# A nanobody against the HopJ type III effector protein

The target is the HopJ type III effector protein: MAQALLEQLKNGQAKFADVMSYIEQHYTHTPTAFQNGAQHNASTENQGSAKVFSFAQLNGLNPEDTLALFAEHYAVVLATPESTDHQNIRQFMQHGWQGIKFEGQALAAK

Our starting nanobody: QVQLQESGGGLVQAGGSLRLSCAASGINFGLFTMAWYRQTPGKQRERIAIIDSEGRTDYVDSVKGRFTISRDDAKNTMYLQMNSLIPEDTAVYYCNLEINFGGMNLDFWGRGTQVTVSS

A model of the two together, with the target as the first chain:
């Protein structure tokens, strides 16, 4: 199921909103703080990223597939290597899973 | 800023061995597919070894059994162990990080390191 969405993302045929809708259909989200490399995310910040990283961990996705879940935002990061926006994507590209620490459980399966 | 830097090249006698290293900054090598290429003057660069994010490897026939690609994620460094070298292995060796996403193809390259195998 997630594999078809990943193929569409990699081909540029799906958007971040599609990823968010998919996660929200299958999981209950609890706003959760997390560290990602140098980026600290309070429970009121960057919860789209919390959903992506938690979903990827729960489903055993490799790092490349995890980055693909950011969809057009990942494409922006790839096109703008000198920029400082989208820090959760850039930090994950530098540190991978070793830089991710959640303060609680962001997603629970429905 | 992604930067790749090769080292370990040099002059070696036929039958000898070299180990090339590729150090990265600005990106975690373990997340992506990495490769070694080589180029002789007047020819196109040839991809000779590849390692993916899951550690799976592949090689062109001319180096199979003699060359081994590997990665040390803790050091953010890729290696190429070259054994049983022959003069035909003389080339500039390049490390490469390739990203393909959403119809976008990005290649990052090192500056290359010369390997010269004398007969």
């Amino acid at each position: 199921m997630a594999q078809a969405l990943l193929e569409q993302l990699k081909n540029g045929q799906a958007k971040f909103a599609d990823v968010m809708s998919y996660i929200e259909q299958h999981y209950t989200h609890t706003p959760t703080a997390f560290q990602n490399g140098a980026q600290h995310n309070a429970s009121t910040e960057n919860q789209g990223s919390a959903k992506v990283f938690s979903f990827a961990q729960l489903n055993g996705l490799n790092p490349e597939d995890t980055l693909a879940l950011f969809a057009e935002h990942y494409a922006v990061v790839l096109a703008t290597p000198e920029s400082t926006d989208h820090q959760n994507i850039r930090q994950f590209m530098q540190h991978g899973w070793q830089g991710i620490k959640f303060e609680g459980q962001a997603l629970a399966a429905k | 800023q992604v930067q790749l830097q090769e080292s370990g090249g040099g002059l070696v006698q036929a039958g000898g061995s070299l180990r090339l290293s590729c150090a990265a900054s600005g990106i975690n090598f373990g997340l992506f597919t990495m490769a070694w290429y080589r180029q002789t003057p007047g020819k196109q660069r040839e991809r000779i070894a590849i390692i993916d994010s899951e550690g799976r490897t592949d090689y062109v026939d001319s180096v199979k059994g003699r060359f081994t690609i590997s990665r040390d994620d803790a050091k953010n460094t890729m290696y190429l162990q070259m054994n049983s070298l022959i003069p035909e292995d003389t080339a500039v060796y390049y490390c490469n990080l390739e990203i393909n996403f959403g119809g976008m193809n990005l290649d990052f390259w090192g500056r290359g390191t010369q390997v010269t195998v004398s007969s």

Every structure and binding change we discuss is a computer prediction, not a measurement.

## The nanobody's three binding loops

We begin in the binder's CDR3, numbering sequentially along each chain. The sequence containing Ile99→Met is predicted to bind more loosely than the starting design, our incumbent. Neither has a reliable placement on the target, so contacts cannot tell us why.

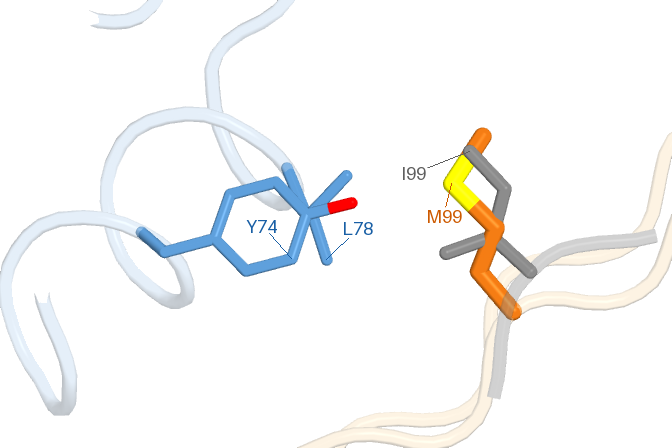
Binder Ile99→Met near target Tyr74 and Leu78, with the old side chain gray, the new one orange and target residues blue. Here and below, any dashes link polar atoms that lie close in one sampled model; the text counts only contacts that most of the models share.

Next, Phe32→Ser in CDR1 with Ser53→Asp in CDR2 weakens predicted binding. We give up a ring and add a negative charge, but the placement stays uncertain and we cannot single out either swap.

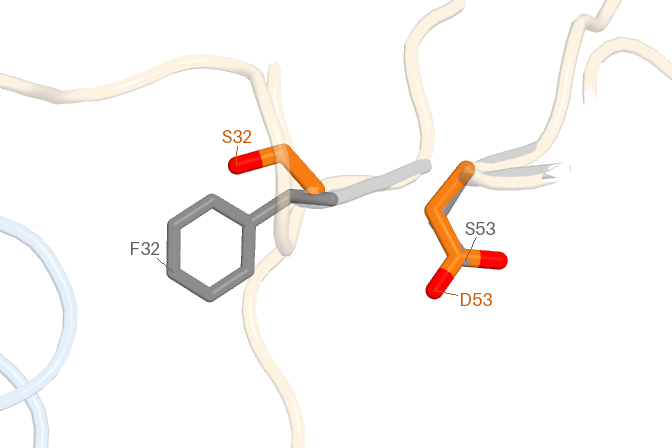
Phe32→Ser and Ser53→Asp, with the old binder laid onto the new pose and no target residue close enough to draw.

Relative to the incumbent, Glu54→Asp in CDR2 with Phe101→Tyr in CDR3 weakens the modelled association. One shortens an acid and the other adds a hydroxyl, again with no trustworthy contacts to interpret.

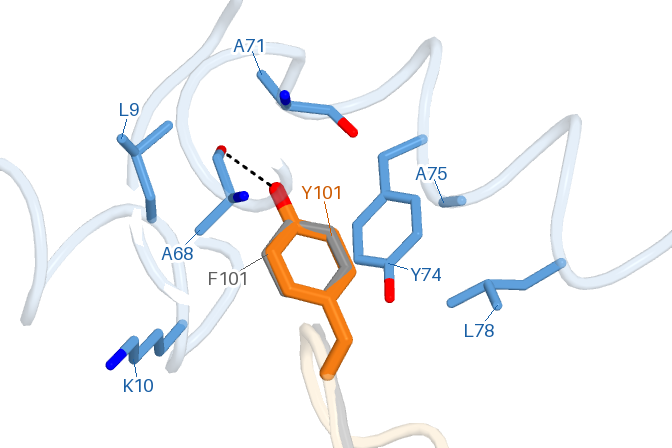
Phe101→Tyr near target Ala68, Ala71, Tyr74 and Leu78.

The Phe32→Tyr variant shows roughly unchanged predicted binding. It keeps the aromatic ring, but its position on the target is still unresolved, and the incumbent stays.

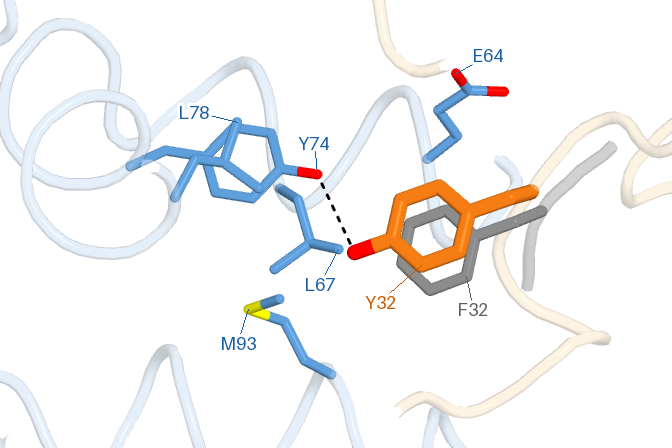
Phe32→Tyr near target Glu64, Leu67 and Met93.

The design containing Phe101→Trp is expected to bind more loosely. A larger ring offers more nonpolar surface, yet no dependable binding mode emerges to explain the result.

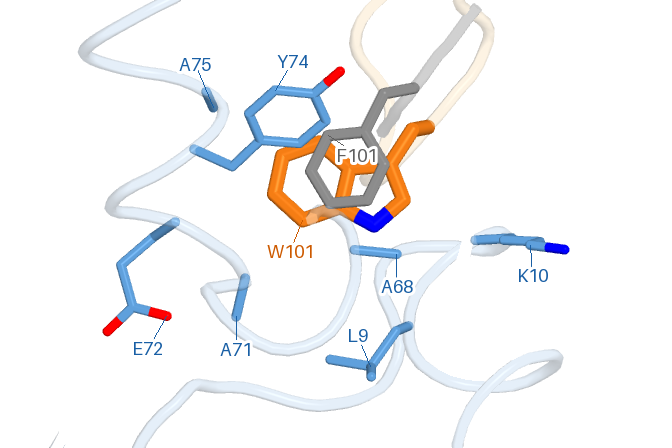
Phe101→Trp near target Lys10, Ala71 and Tyr74.

Within CDR3, Phe101→Ser with Gly103→Asp weakens computed binding. The loop becomes more polar and loses a flexible glycine, though any structural explanation would be guesswork. We keep the starting sequence.

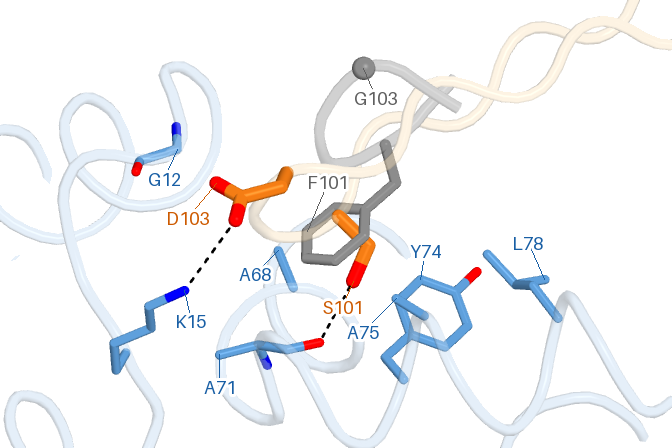
Phe101→Ser and Gly103→Asp near target Gly12, Lys15 and Tyr74.

## CDR1 and CDR3 against the target

Now take Leu31→Phe in CDR1 with Gly102→Arg in CDR3. Relative to the incumbent, they greatly strengthen the predicted association, and we carry both forward.

Where the placement was uncertain, we now have an interface to read. The binder's Phe31 rests against target Pro63, Phe92, Met93 and Gly96, a largely nonpolar patch that suits a ring. Its Arg102 lies along target Gly12 and Ala71 and hydrogen-bonds to the backbone of Leu9 and Ala14. Arginine's long reach and hydrogen-bond donors are well suited to backbone carbonyls. The swaps arrive together, so we cannot divide the credit.

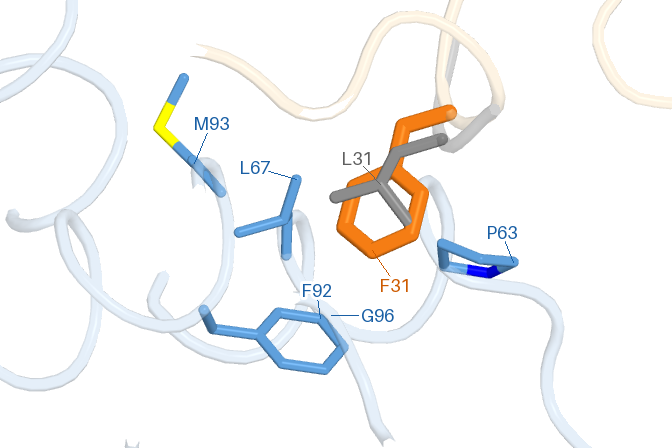
Leu31→Phe near target Pro63, Phe92, Met93 and Gly96.

The Arg102→Tyr variant shows sharply reduced predicted binding. The model can no longer place the binder reliably, even with Phe31 present. Because this swap stands alone, we learn that Arg102 matters, probably because tyrosine cannot reproduce its bonds to the target's backbone.

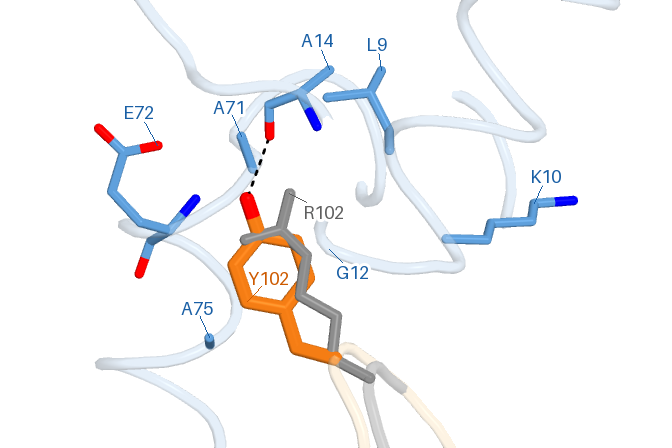
Arg102→Tyr near target Leu9, Gly12, Ala14 and Ala71.

The sequence containing Asn28→His in CDR1 and Ile99→Ser in CDR3 is predicted to bind far more loosely. In the incumbent, Asn28 makes a main-chain hydrogen bond with target Met93, and Ile99 touches target Leu78. Now the whole arrangement is in doubt. Serine is a poor partner for leucine, but the histidine could also be responsible.

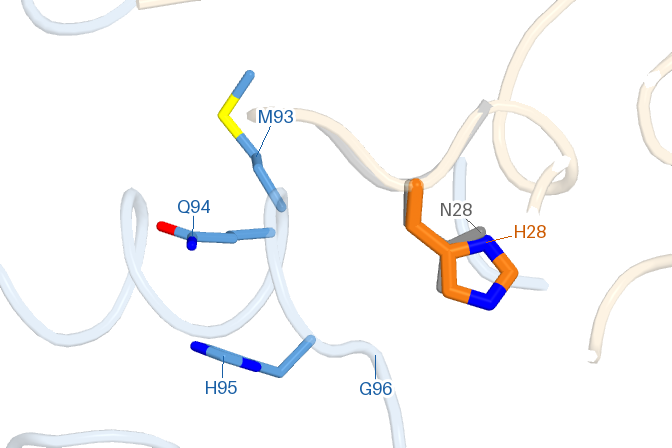
Asn28→His near target Met93, Gln94 and His95.

Across both loops, Phe31→Gln with Arg102→Ile greatly weakens modelled binding. The pose becomes unreliable, plausibly because we put a polar amide where a ring met nonpolar residues, and a hydrocarbon where arginine donated hydrogen bonds.

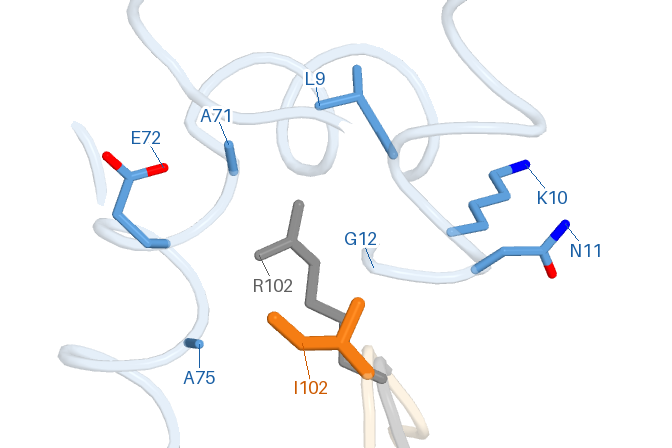
Arg102→Ile near target Leu9, Gly12 and Ala71.

## Around the target's Met93, Leu67 and Glu64

Relative to the incumbent, Asn28→Val greatly strengthens the computed association, and this design takes over. The main-chain bond to target Met93 survives, since it needs no particular side chain, and valine adds contact with target His95. Its compact, branched shape probably fits against that ring better than asparagine's amide does.

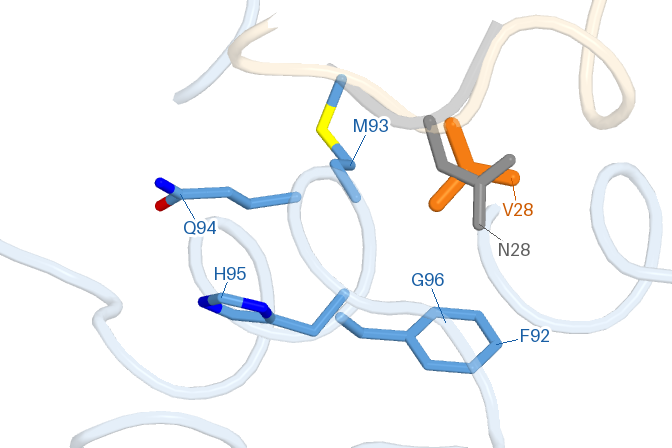
Asn28→Val near target Met93, His95 and Gly96.

The variant with Phe32→Asn and Phe101→Asn shows much poorer predicted binding. Consider what those rings do in the incumbent: Phe32 meets target Leu67, while Phe101 spreads over target Ala68, Ala71, Tyr74, Ala75 and Leu78. Small polar amides are unlikely to cover those surfaces, and the binder is left without a convincing placement.

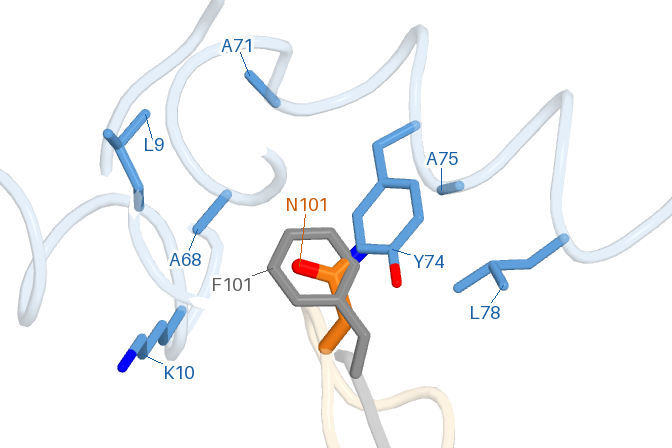
Phe101→Asn near target Ala68, Ala71, Tyr74, Ala75 and Leu78.

The design containing Ser53→Lys and Arg102→Phe is expected to bind far more loosely. The incumbent's Ser53 hydrogen-bonds to target Glu64, so a lysine might seem attractive there. But phenylalanine cannot donate arginine's hydrogen bonds, and the pose again turns uncertain. Since replacing Arg102 alone already has that effect, we learn little about lysine.

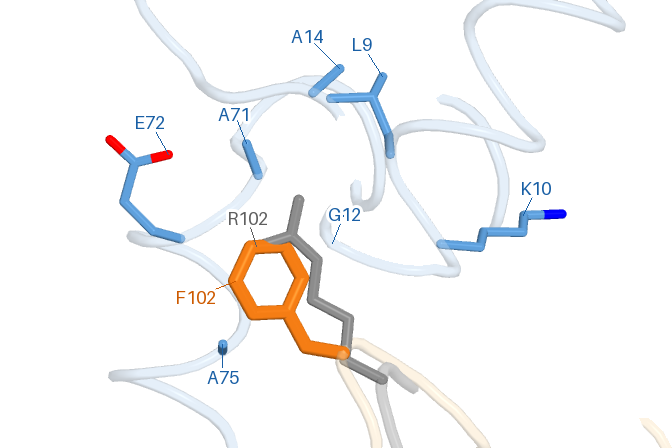
Arg102→Phe near target Leu9, Gly12, Ala14 and Ala71.

In CDR1 and CDR3, Ile27→Gln with Ile99→Leu greatly weakens predicted binding. Locally, little changes. Binder residue 27 only grazes the target, at Met93 and Gln94 before and Arg90 and Met93 after, and residue 99 still meets Leu78.

But look at the neighbors. The binder's Val28 loses both its bond to Met93 and its contact with His95, and Phe31 trades Gly96 for Leu67. Arg102 gains a main-chain bond with target Lys10, apparently too little to compensate. A shift in CDR1 may be the cost, though either swap could cause it.

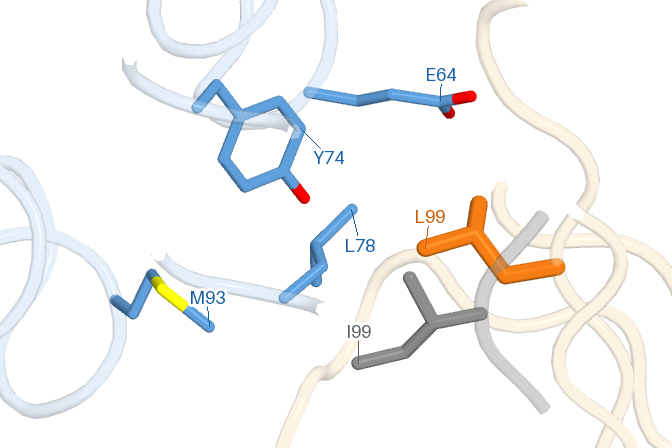
Ile99→Leu near target Tyr74 and Leu78.

Relative to the incumbent, Phe29→Ser greatly weakens the modelled association. Phe29 has no persistent contact with the target, yet without it the binder's placement becomes unreliable. Direct contacts do not explain this; perhaps the ring supports CDR1 from within, positioning Val28 and Phe31.

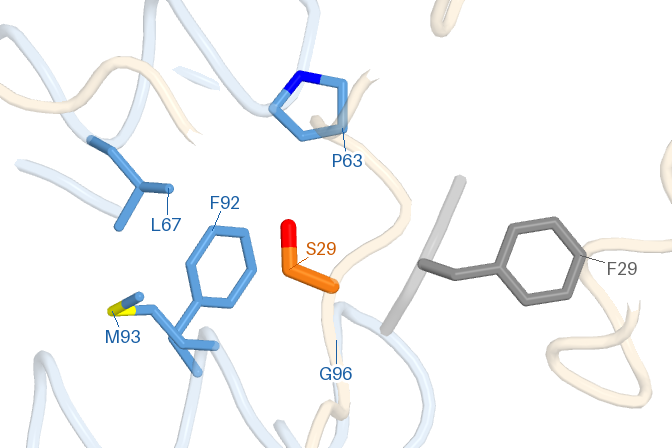
Phe29→Ser, with the variant laid onto the earlier design's pose, near target Pro63, Phe92 and Met93.

The variant with Gly26→Asp and Phe32→Leu, both in CDR1, shows much reduced predicted binding. Asp26 hydrogen-bonds to target Gln94, which glycine only brushes. However, Leu32 fails to keep the ring's contact with target Leu67, and the binder's Phe31 moves from Phe92 and Gly96 toward Glu64 and Leu67. The new bond seems a poor exchange for that disturbed packing.

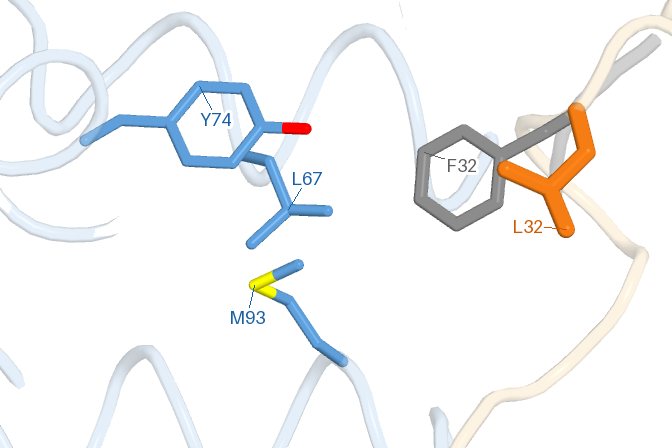
Phe32→Leu near target Leu67, Tyr74 and Met93.

## The surface around the target's Leu78

The sequence containing Gly26→Leu and Phe101→Tyr is predicted to bind far more loosely. Leu26 makes fuller contact with target Gln94. Tyr101 keeps most of phenylalanine's partners, exchanges target Ala71 for Lys10, and hydrogen-bonds to the backbone of Ala68. Elsewhere, the binder's Ser53 loses its bond to Glu64. These mixed changes do not readily explain so large a drop. The hydroxyl may nudge the binder aside, or CDR1 may need glycine's flexibility.

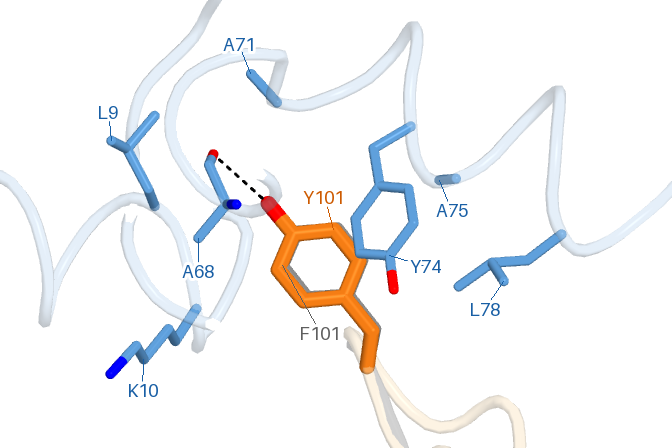
Phe101→Tyr near target Lys10, Ala68, Tyr74 and Leu78.

At the end of CDR3, Leu106→Val with Asp107→Gln strengthens predicted binding, and we keep both. Valine only skims target Leu78, where leucine made firmer contact, and neither residue at 107 engages the target consistently. Meanwhile the binder's Phe32 gains contact with target Met93. The smaller side chain or the lost charge may let the binder settle differently, but the local contacts alone do not account for the gain.

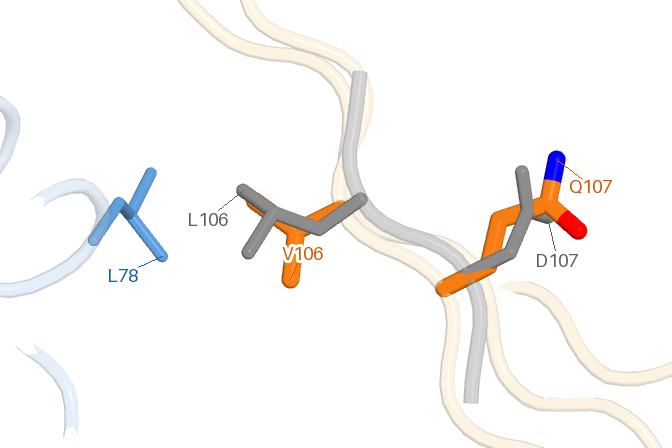
Leu106→Val and Asp107→Gln near target Leu78.

## The whole interface

That is our best design, carrying Asn28→Val, Leu31→Phe, Gly102→Arg, Leu106→Val and Asp107→Gln. It has a confidently modelled interface and is predicted to bind far better than the start.

Its sequence: QVQLQESGGGLVQAGGSLRLSCAASGIVFGFFTMAWYRQTPGKQRERIAIIDSEGRTDYVDSVKGRFTISRDDAKNTMYLQMNSLIPEDTAVYYCNLEINFRGMNVQFWGRGTQVTVSS

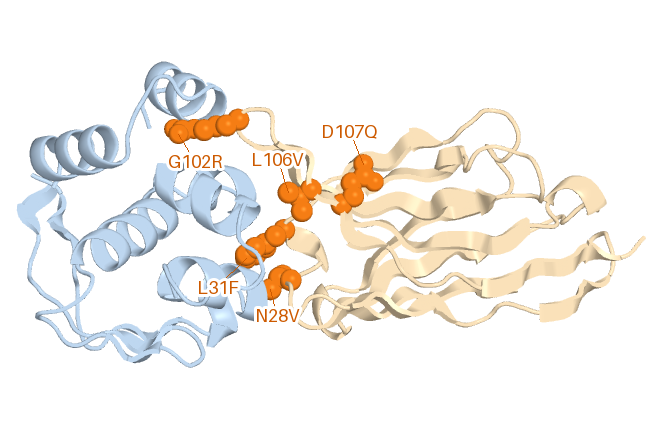
The final complex, with the target pale blue, the binder pale orange and side chains that differ from the start as orange spheres.

So what does this target want? The predictions favor nonpolar contact in two regions. In the binder's CDR1, that means a compact valine at 28 against target His95, with its main chain bonded to Met93, and phenylalanines at 31 and 32, the first on Pro63, Phe92 and Gly96 and the second on Leu67 and Met93. In CDR3, it means Phe101 across the target surface formed by Lys10, Ala68, Ala71, Tyr74, Ala75 and Leu78, supported by Ile99 on Leu78 and Met104 on Ala75 and Leu78. Val106 and Gln107 are favored as a pair.

Among polar contacts, the clearest preference is for the binder's Arg102, reaching the backbone of target Leu9 and Ala14. Binder Ser53, Glu54 and framework Gln1 also hydrogen-bond to target Glu64, Asn62 and Glu82, respectively, though no design isolates their contributions.

The predictions argue against aromatic or purely hydrocarbon replacements for Arg102, and against removing the Phe29 ring, even though it makes no lasting target contact. Small polar replacements for the interface phenylalanines also fare poorly, although always alongside another swap. Finally, they favor keeping the established contacts intact: an extra hydrogen bond is no assurance of tighter predicted binding when the rest of the interface shifts.